# Side-chain substitutions in a nanobody against a Streptomyces ArsR/SmtB transcription factor

The site on this ArsR/SmtB family transcription factor from an unclassified Streptomyces poses a problem of mixed chemistry. Leucines and small residues form a nonpolar surface, while arginines and other polar groups lie nearby. A binder must cover the former without burying the latter unpaired.

Target sequence: MKVQVASVGAAEVDRAVAVLRAAADPTRYRLLCLLDGQELPVSALAGLLGAQVAAVSQHLARLRKLGLVRARREGTRVYYRTGPAGIRRLLEDAALLADACEEGGHDVDPASSGRYA

Starting nanobody (VHH): QVQLVESGGGLVQPGGSLRLSCAASGFTFDLLAMGWYRQAPGKQRELVARFFTRHLREYADSVKGRFTISGDNAKNTVYLQMNSLKPEDTAVYYCNAIVYDPDSPPGISAYWGQGTQVTVSS

Predicted starting complex, target first:
Amino acid sequence: MKVQVASVGAAEVDRAVAVLRAAADPTRYRLLCLLDGQELPVSALAGLLGAQVAAVSQHLARLRKLGLVRARREGTRVYYRTGPAGIRRLLEDAALLADACEEGGHDVDPASSGRYA
Amino acid sequence: QVQLVESGGGLVQPGGSLRLSCAASGFTFDLLAMGWYRQAPGKQRELVARFFTRHLREYADSVKGRFTISGDNAKNTVYLQMNSLKPEDTAVYYCNAIVYDPDSPPGISAYWGQGTQVTVSS
Repeated sequence: MKVQVASVGAAEVDRAVAVLRAAADPTRYRLLCLLDGQELPVSALAGLLGAQVAAVSQHLARLRKLGLVRARREGTRVYYRTGPAGIRRLLEDAALLADACEEGGHDVDPASSGRYA
Repeated sequence: QVQLVESGGGLVQPGGSLRLSCAASGFTFDLLAMGWYRQAPGKQRELVARFFTRHLREYADSVKGRFTISGDNAKNTVYLQMNSLKPEDTAVYYCNAIVYDPDSPPGISAYWGQGTQVTVSS
């Protein structure tokens, strides 16, 4: 009997990669940071980011599909919060690694067009 | 009523340092962000730095590596440490606060301080 070990490992890898890809977008990263420890409606998130409500809603829908944020309806407004507590740890570890890479030197040219209004 | 109290401006030589602070009070709902904008004579007001959380801070390209924004949530206060100051940093610096406001259409309201002058000159 042959067992396809690769297919079991591939499914777990795919799920982990999906979470990382969802957080890798600058807008989605910022949304996760803003929702850490607080619950906000889409319009407030859009105002804070200087973005259109429709664009923020699409990002939140992608995060929600993976369970990274949760939605709660109250009247005509939809409020978002981070889902699992592990999101805070993921964001903290990403920041720590970015700092460590800066201190250790690096090859690089990241285009940093961090202009923000 | 929301009140922003700024301090720390002044005259400094090129290469010098200043530390601005701004304390917010009088808001009913959550303080979501604080930051600093500046306006030089004849120019439009521009973002210098904004503090949302420890892990989300934003800077204008012209100040990256020289300025650091930090916050003290217990005091609702933001600080801007300005190092390696250049004559081009001369401007009025304005504190800005963004507060959750469920009664406003976007759900937030912005408040501004009176401004503090920073002059970098020999």

All structures and outcomes are computational predictions for the interface, not measurements. Numbering is sequential along each chain and follows no antibody scheme. Substitutions are always in the binder, and each candidate is compared with the baseline, the best design up to that point.

## 1. Glu58 to Trp, Tyr59 to His, Pro102 to Leu

In CDR2, Glu58 forms a salt bridge with target Arg30, and Tyr59 has no stable contact. The backbone of Pro102, in CDR3, hydrogen-bonds to target Arg77.

The predicted effect is strongly affinity-reducing, and the baseline stays. No reliable binding pose emerges. Removing a charge pair and a loop-stiffening proline could each contribute.

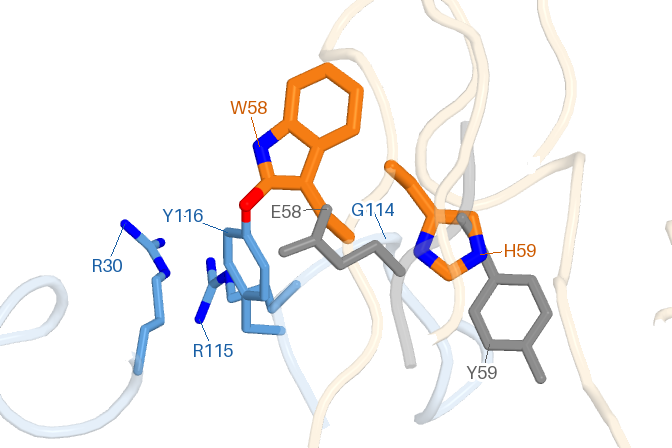
Glu58 to Trp and Tyr59 to His with target Arg30, Gly114, Arg115 and Tyr116; in close-ups, old side chains are gray, new ones orange and target residues blue. Only one of the repeated predictions is pictured each time, with dashes for its possible hydrogen bonds; the text goes by what most predictions agree on, which may be fewer bonds.

## 2. Ile108 to Leu

Ile108, in CDR3, rests against Ala44 and Gly47 of a target helix.

The variant looks like a better binder in the model and becomes the baseline. Leu108 keeps those contacts and reaches target Leu48, while binder Tyr100 and Pro106 add packing on target Leu40 and Ser43, respectively. Leucine branches farther from the backbone than isoleucine, which probably fits this nonpolar patch better.

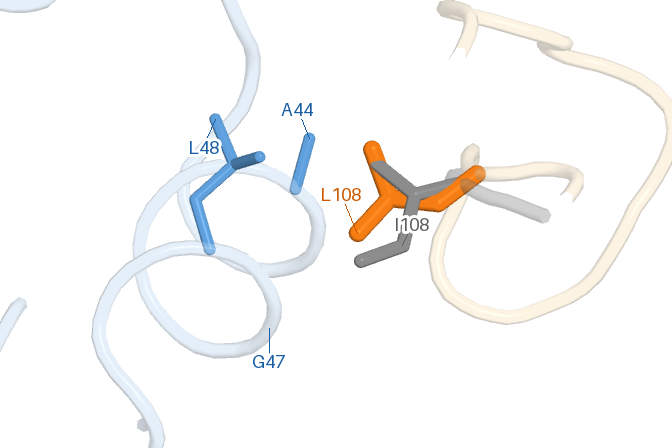
Ile108 to Leu with target Ala44, Gly47 and Leu48.

## 3. Arg50 to Tyr, Arg54 to Lys, Pro106 to His

Arg50 grazes target Leu48, and Arg54 pairs with target Glu92. Pro106 packs against target Ser43 and hydrogen-bonds through its backbone to Ser43 and Ala44.

With these substitutions, predicted binding falls sharply, and the baseline is kept. The complex cannot be modelled with confidence, so no contacts explain the loss.

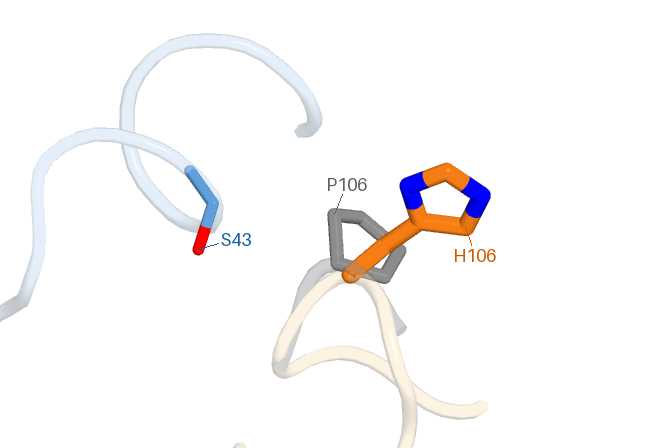
Pro106 to His with target Ser43.

## 4. Arg54 to Val, Tyr100 to Phe

Arg54, in CDR2, makes its salt bridge to target Glu92. Tyr100, in CDR3, lies on target Leu40 and Pro41 and hydrogen-bonds to Tyr79.

Judged against the baseline, the modelled hold is firmer, and both substitutions carry forward. The pose shifts. Val54 meets target Cys33 and Leu34, and its backbone bonds to Arg88. Phe100 packs on target Leu40, Pro41 and Tyr79. Binder Ser104 and Pro105 gain backbone hydrogen bonds to target Arg77, while binder His55 and Pro106 lose packing. The new fit apparently outweighs the lost polar contacts, though neither substitution can be credited alone.

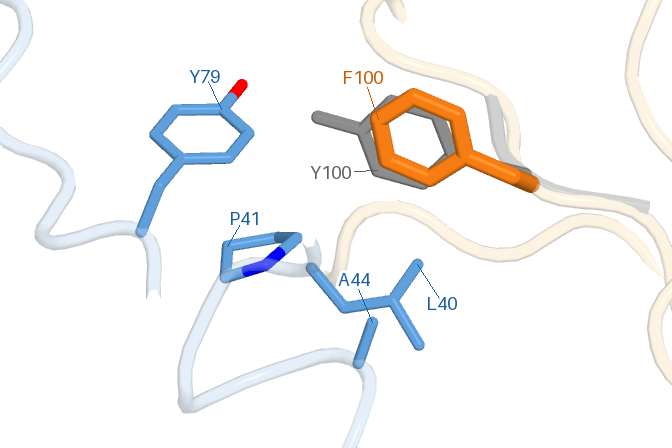
Tyr100 to Phe with target Leu40, Pro41, Ala44 and Tyr79.

## 5. Asp30 to Arg, Glu58 to Asp, Pro106 to Ser

Asp30, in CDR1, has no lasting contact, and Glu58 now only brushes the target's Arg30. The Pro106 backbone bonds to target Ser43 and Ala44.

The computed effect is affinity-enhancing, and this candidate becomes the baseline. Binder Arg30 hydrogen-bonds to target Gln38, Asp58 restores the salt bridge to target Arg30, and Ser106 keeps the backbone bonds. The added polar pairings plausibly explain the gain, but their shares are unknown.

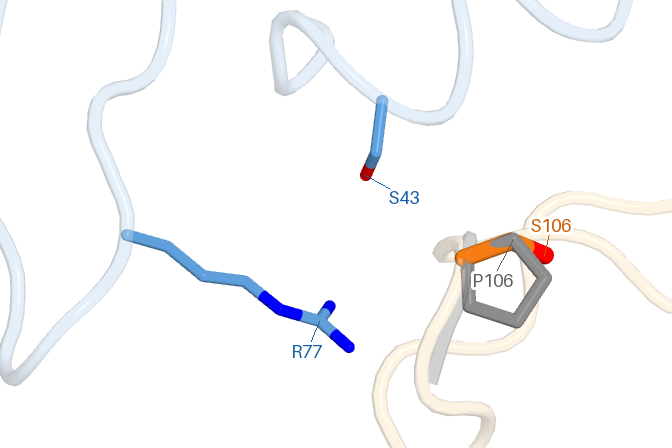
Pro106 to Ser with target Ser43 and Arg77.

## 6. Arg30 to Gly, Phe52 to Ile, Phe100 to Trp

Binder Arg30 bonds to target Gln38. Phe52, in CDR2, covers target Leu34 and Leu48, and Phe100 covers Leu40, Pro41 and Tyr79.

The variant is predicted to be a much worse binder and is dropped. Gly30 loses the hydrogen bond, Ile52 hardly reaches either leucine, and Trp100 leaves target Leu40. Binder Ile98 also loses target Leu48, and Val54 its bond to target Arg88. Poorer coverage of the leucines is a likely cause.

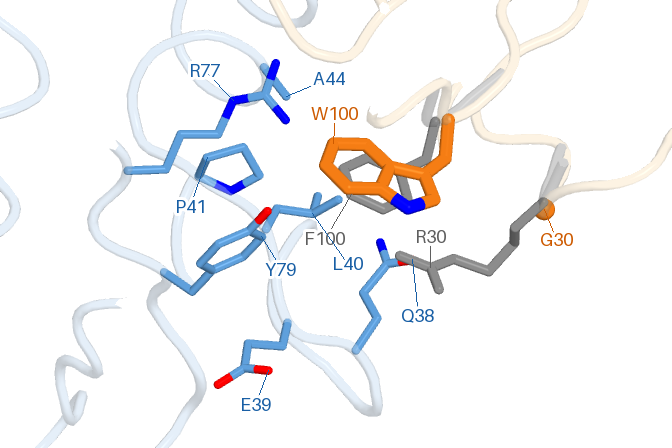
Phe100 to Trp and Arg30 to Gly with target Gln38, Glu39, Leu40, Pro41, Ala44, Arg77 and Tyr79.

## 7. Leu56 to Tyr, Phe100 to Met, Leu108 to Asp

Leu56, in CDR2, sits against target Arg30 and Cys33. Phe100 covers target Leu40, Pro41 and Tyr79, and Leu108 covers Ala44, Gly47 and Leu48.

Making these changes greatly lowers expected binding, so the baseline stands. No dependable pose is found. A carboxylate on the nonpolar helix face would be costly, but the other substitutions may also contribute.

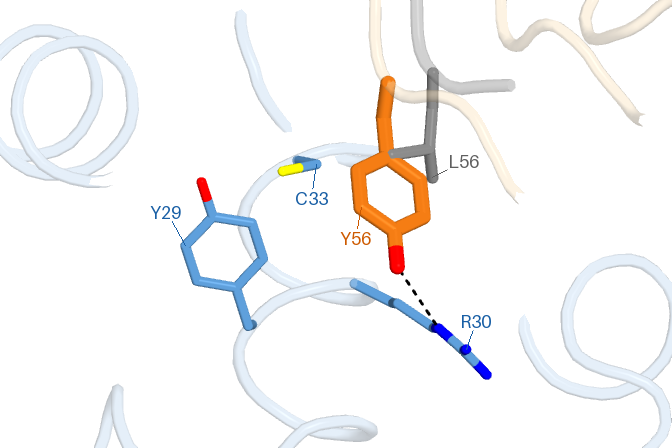
Leu56 to Tyr with target Tyr29, Arg30 and Cys33.

## 8. His55 to Gly, Ser106 to Thr, Gly107 to Asp

His55 grazes target Arg88, and the Ser106 backbone bonds to target Ser43 and Ala44. Gly107 lightly touches target Ser43, Ala44 and Arg77.

The predicted hold is neither firmer nor looser, and the baseline remains. Asp107 forms a salt bridge with target Arg77, hydrogen-bonds to Ser43 and packs on Pro41 and Ala44. However, Gly55 makes no stable contact, Thr106 retains only faint ones, and binder Ser104 and Pro105 release target Arg77. Gains and losses appear to cancel.

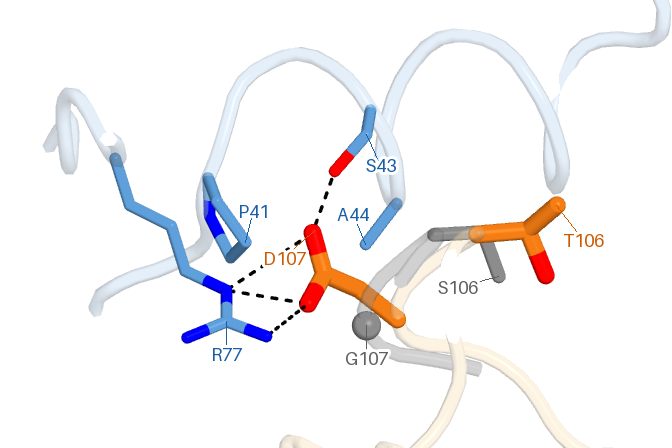
Gly107 to Asp and Ser106 to Thr with target Pro41, Ser43, Ala44 and Arg77.

## 9. Leu32 to Ala, Ser106 to Gly

Leu32, in CDR1, spans target Leu40 and Leu48. Ser106 contributes backbone bonds to target Ser43 and Ala44.

The pair is computed to be affinity-reducing and is not kept. Ala32 reaches only target Leu48, and binder Phe100 trades target Pro41 for Leu48. Gly106 preserves the backbone bonds, so lost nonpolar bulk at 32 is a plausible cause, although a more flexible loop could also matter.

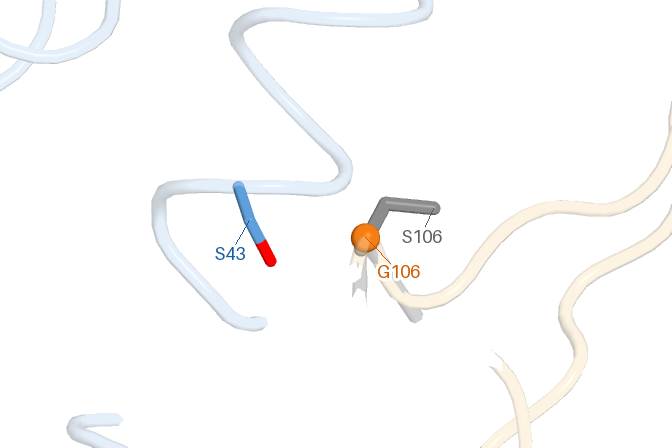
Ser106 to Gly with target Ser43.

## 10. Arg50 to Tyr, Val54 to Leu, Leu108 to His

Arg50 brushes target Leu48. Val54 packs on target Leu34 and bonds to Arg88 through its backbone, while Leu108 covers target Ala44, Gly47 and Leu48.

In the model this looks like a far worse binder, and the baseline holds. Tyr50 finds no stable partner, Leu54 moves to target Cys33, Asp36 and Arg88 without the backbone bond, and His108 keeps only Ala44. Binder Thr53 gains target Leu34 and binder His55 gains target Tyr29, but these apparently cannot offset the losses.

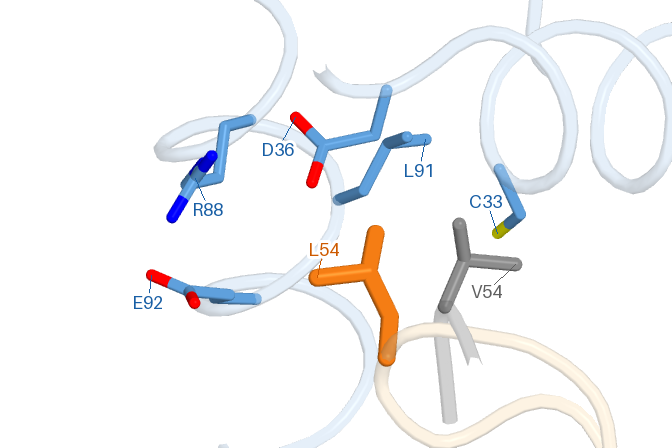
Val54 to Leu, with the old binder laid onto the new pose, beside target Cys33, Asp36, Arg88, Leu91 and Glu92.

## 11. Gly107 to Asp

Gly107 makes only light contact with target Ser43, Ala44 and Arg77.

With this substitution alone, predicted binding stays about level, and the baseline is unchanged. Asp107 again engages target Arg77, Ser43, Pro41 and Ala44. Binder Ser104 and Pro105 lose their backbone bonds to Arg77, and Ser106 its bond to Ser43. The carboxylate seems merely to take over partners that the backbone already satisfied.

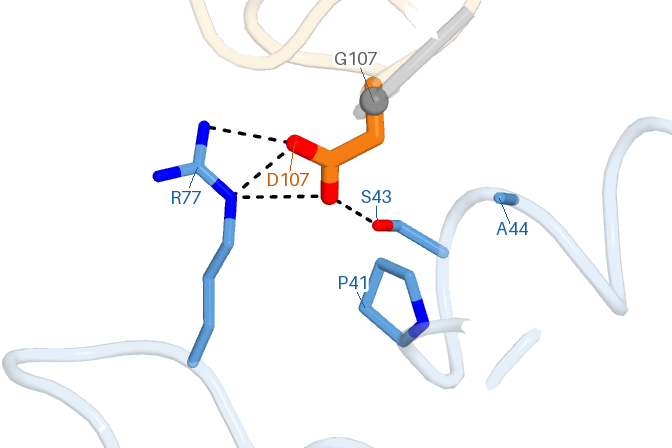
Gly107 to Asp with target Pro41, Ser43, Ala44 and Arg77.

## 12. Arg30 to Ile, Phe52 to Leu, Ser106 to Tyr

Binder Arg30 bonds to target Gln38, Phe52 bridges target Leu34 and Leu48, and the Ser106 backbone holds target Ser43 and Ala44.

Against the baseline, the modelled hold is much looser, and the candidate is set aside. Tyr106 keeps the backbone bonds and packs on target Ser43, but Ile30 scarcely meets Gln38 and Leu52 loses Leu48. The pose shifts, breaking the bond from Val54 to target Arg88 and bringing binder Arg50 near target Arg30. Lost contacts and repulsion between these like charges probably both contribute.

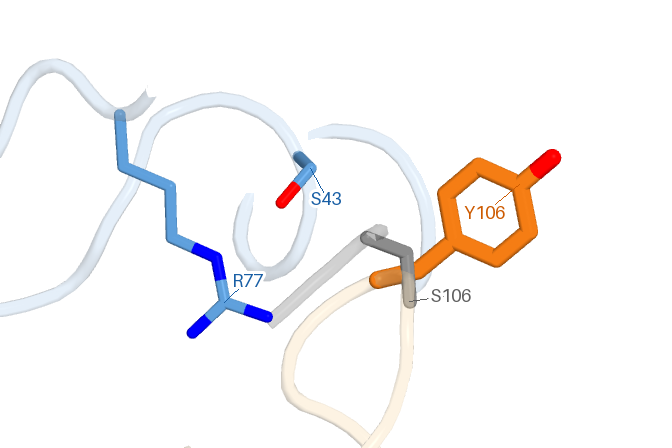
Ser106 to Tyr with target Ser43 and Arg77.

## 13. Leu108 to Phe

Leu108 lies across target Ala44, Gly47 and Leu48.

The prediction is affinity-reducing, so leucine stays. Phe108 misses target Leu48. In CDR2, His55 gains target Glu92, but Val54 loses Leu34 and Arg88. The rigid ring may seat the whole binder differently, suggesting that hydrophobicity alone is insufficient here.

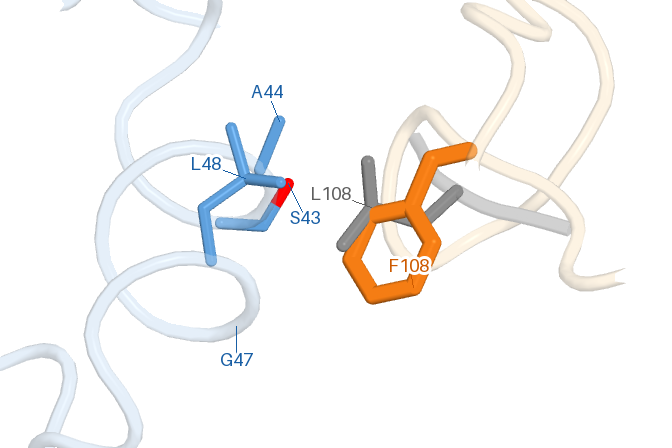
Leu108 to Phe with target Ser43, Ala44, Gly47 and Leu48.

## 14. Ile98 to Pro, Gly107 to Gln, Leu108 to Val

In CDR3, Ile98 packs on target Leu48, Gly107 grazes Ser43, Ala44 and Arg77, and Leu108 covers Ala44, Gly47 and Leu48.

The variant is expected to bind far worse than the baseline and is dropped. Pro98 retains target Leu48 and Gln107 meets Pro41 and Arg77, but Val108 reaches only Ala44. Binder Val54 loses its contacts, and Ser104 its bond to target Arg77. Valine is probably too short, and proline may also distort the base of the loop.

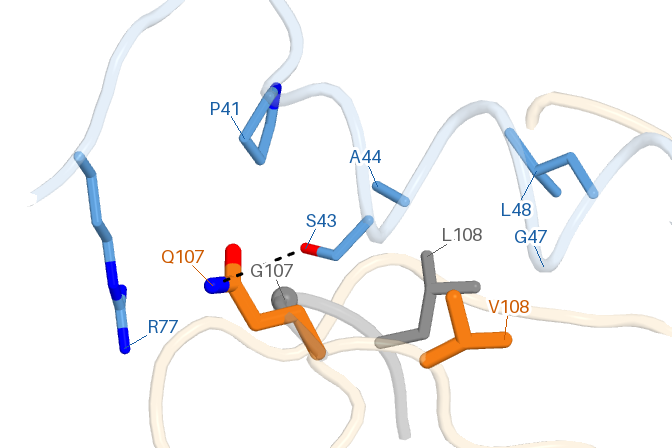
Gly107 to Gln and Leu108 to Val with target Pro41, Ser43, Ala44, Gly47, Leu48 and Arg77.

## 15. Leu108 to Arg

Leu108 packs against the target helix at Ala44, Gly47 and Leu48.

With arginine here, computed binding goes down, and the baseline is retained. Arg108 misses target Leu48, and binder Phe100 loses target Pro41. Its aliphatic stem still covers some of the patch, but its charge finds no partner, which likely adds to the cost.

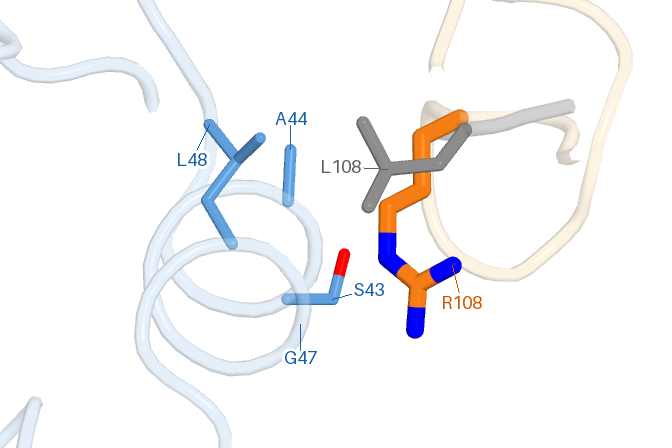
Leu108 to Arg with target Ser43, Ala44, Gly47 and Leu48.

## 16. His55 to Gly, Gly107 to Asp

His55 brushes target Arg88, and Gly107 brushes target Ser43, Ala44 and Arg77.

The modelled hold is about as firm as that of the baseline, which stays. Gly55 has no stable contact, and Asp107 makes the same exchange of bonds as in candidate 11. The matching outcome suggests that the His55 side chain contributes little.

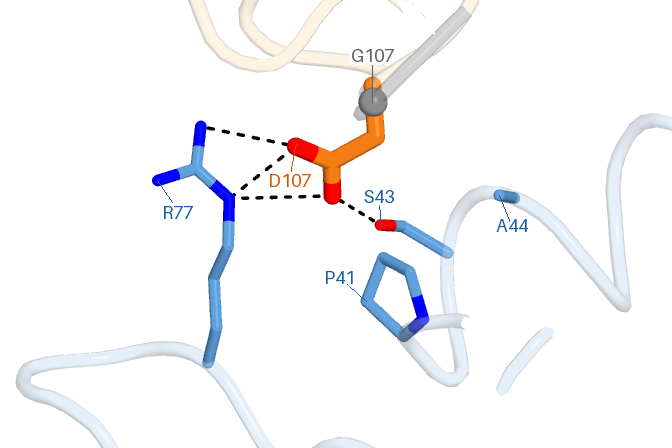
Gly107 to Asp with target Pro41, Ser43, Ala44 and Arg77.

## 17. Leu32 to Lys, Ile98 to Phe, Ser106 to Ala

Leu32 covers target Leu40 and Leu48, Ile98 also meets Leu48, and the Ser106 backbone bonds to target Ser43 and Ala44.

The predicted effect is strongly affinity-reducing, and the baseline stands. Phe98 and Ala106 preserve the earlier contacts. Lys32 keeps target Leu48 but leaves Leu40 and bonds to Gln38, which binder Arg30 releases. Val54 also loses target Arg88. Trading nonpolar packing for a bond that the binder already had may explain part of the drop.

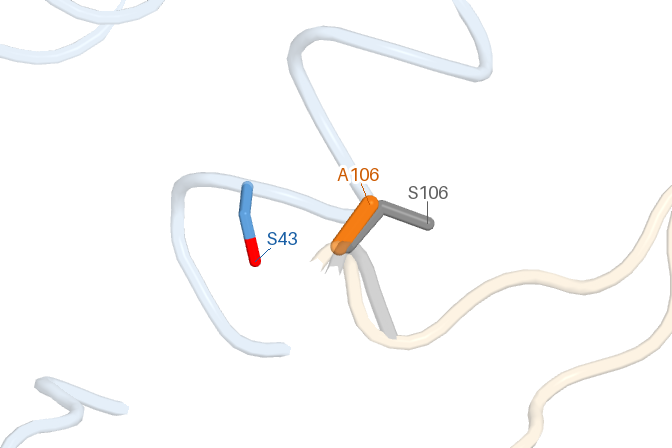
Ser106 to Ala with target Ser43.

## The resulting design

Candidate 5 is the best overall, carrying Asp30 to Arg, Arg54 to Val, Glu58 to Asp, Tyr100 to Phe, Pro106 to Ser and Ile108 to Leu. Its interface is modelled with confidence, and it is predicted to bind far better than the starting nanobody.

Final sequence: QVQLVESGGGLVQPGGSLRLSCAASGFTFRLLAMGWYRQAPGKQRELVARFFTVHLRDYADSVKGRFTISGDNAKNTVYLQMNSLKPEDTAVYYCNAIVFDPDSPSGLSAYWGQGTQVTVSS

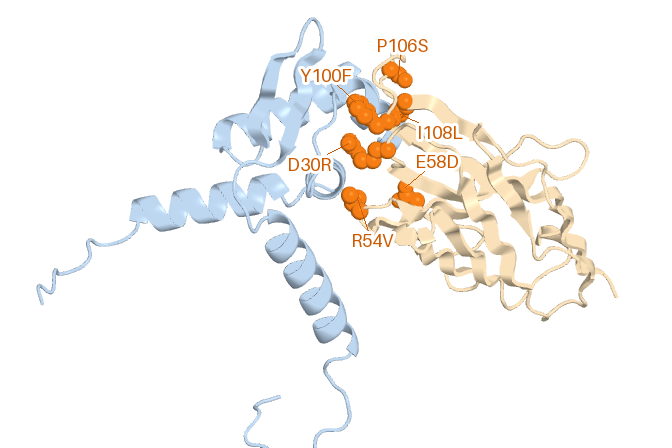
The whole final complex, with the target pale blue, the binder pale orange and side chains that differ from the start as orange spheres.

## What this target wants from a binder

The predictions favor close nonpolar coverage of target Leu34, Leu40 and Leu48 by binder Leu32, Phe52, Ile98, Phe100 and Leu108, with Val54 and Leu56 extending the packing. The clearest evidence is at 108, where leucine alone reaches target Leu48 and outperforms isoleucine, phenylalanine and arginine in single substitutions. Preferences at the other packing positions rest on combined changes.

Around this core, the models favor binder Arg30 facing target Gln38 and Asp58 facing target Arg30. Backbone hydrogen bonds join binder position 54 to target Arg88, positions 102, 104 and 105 to Arg77, and position 106 to Ser43 and Ala44. Several side chains preserve the bonds at 106, and glycine suffices at 55 and 107.

The predictions argue against smaller or charged residues in the core, and against extra bulk that misses the leucines. A new salt bridge brings no predicted benefit when it displaces existing backbone hydrogen bonds.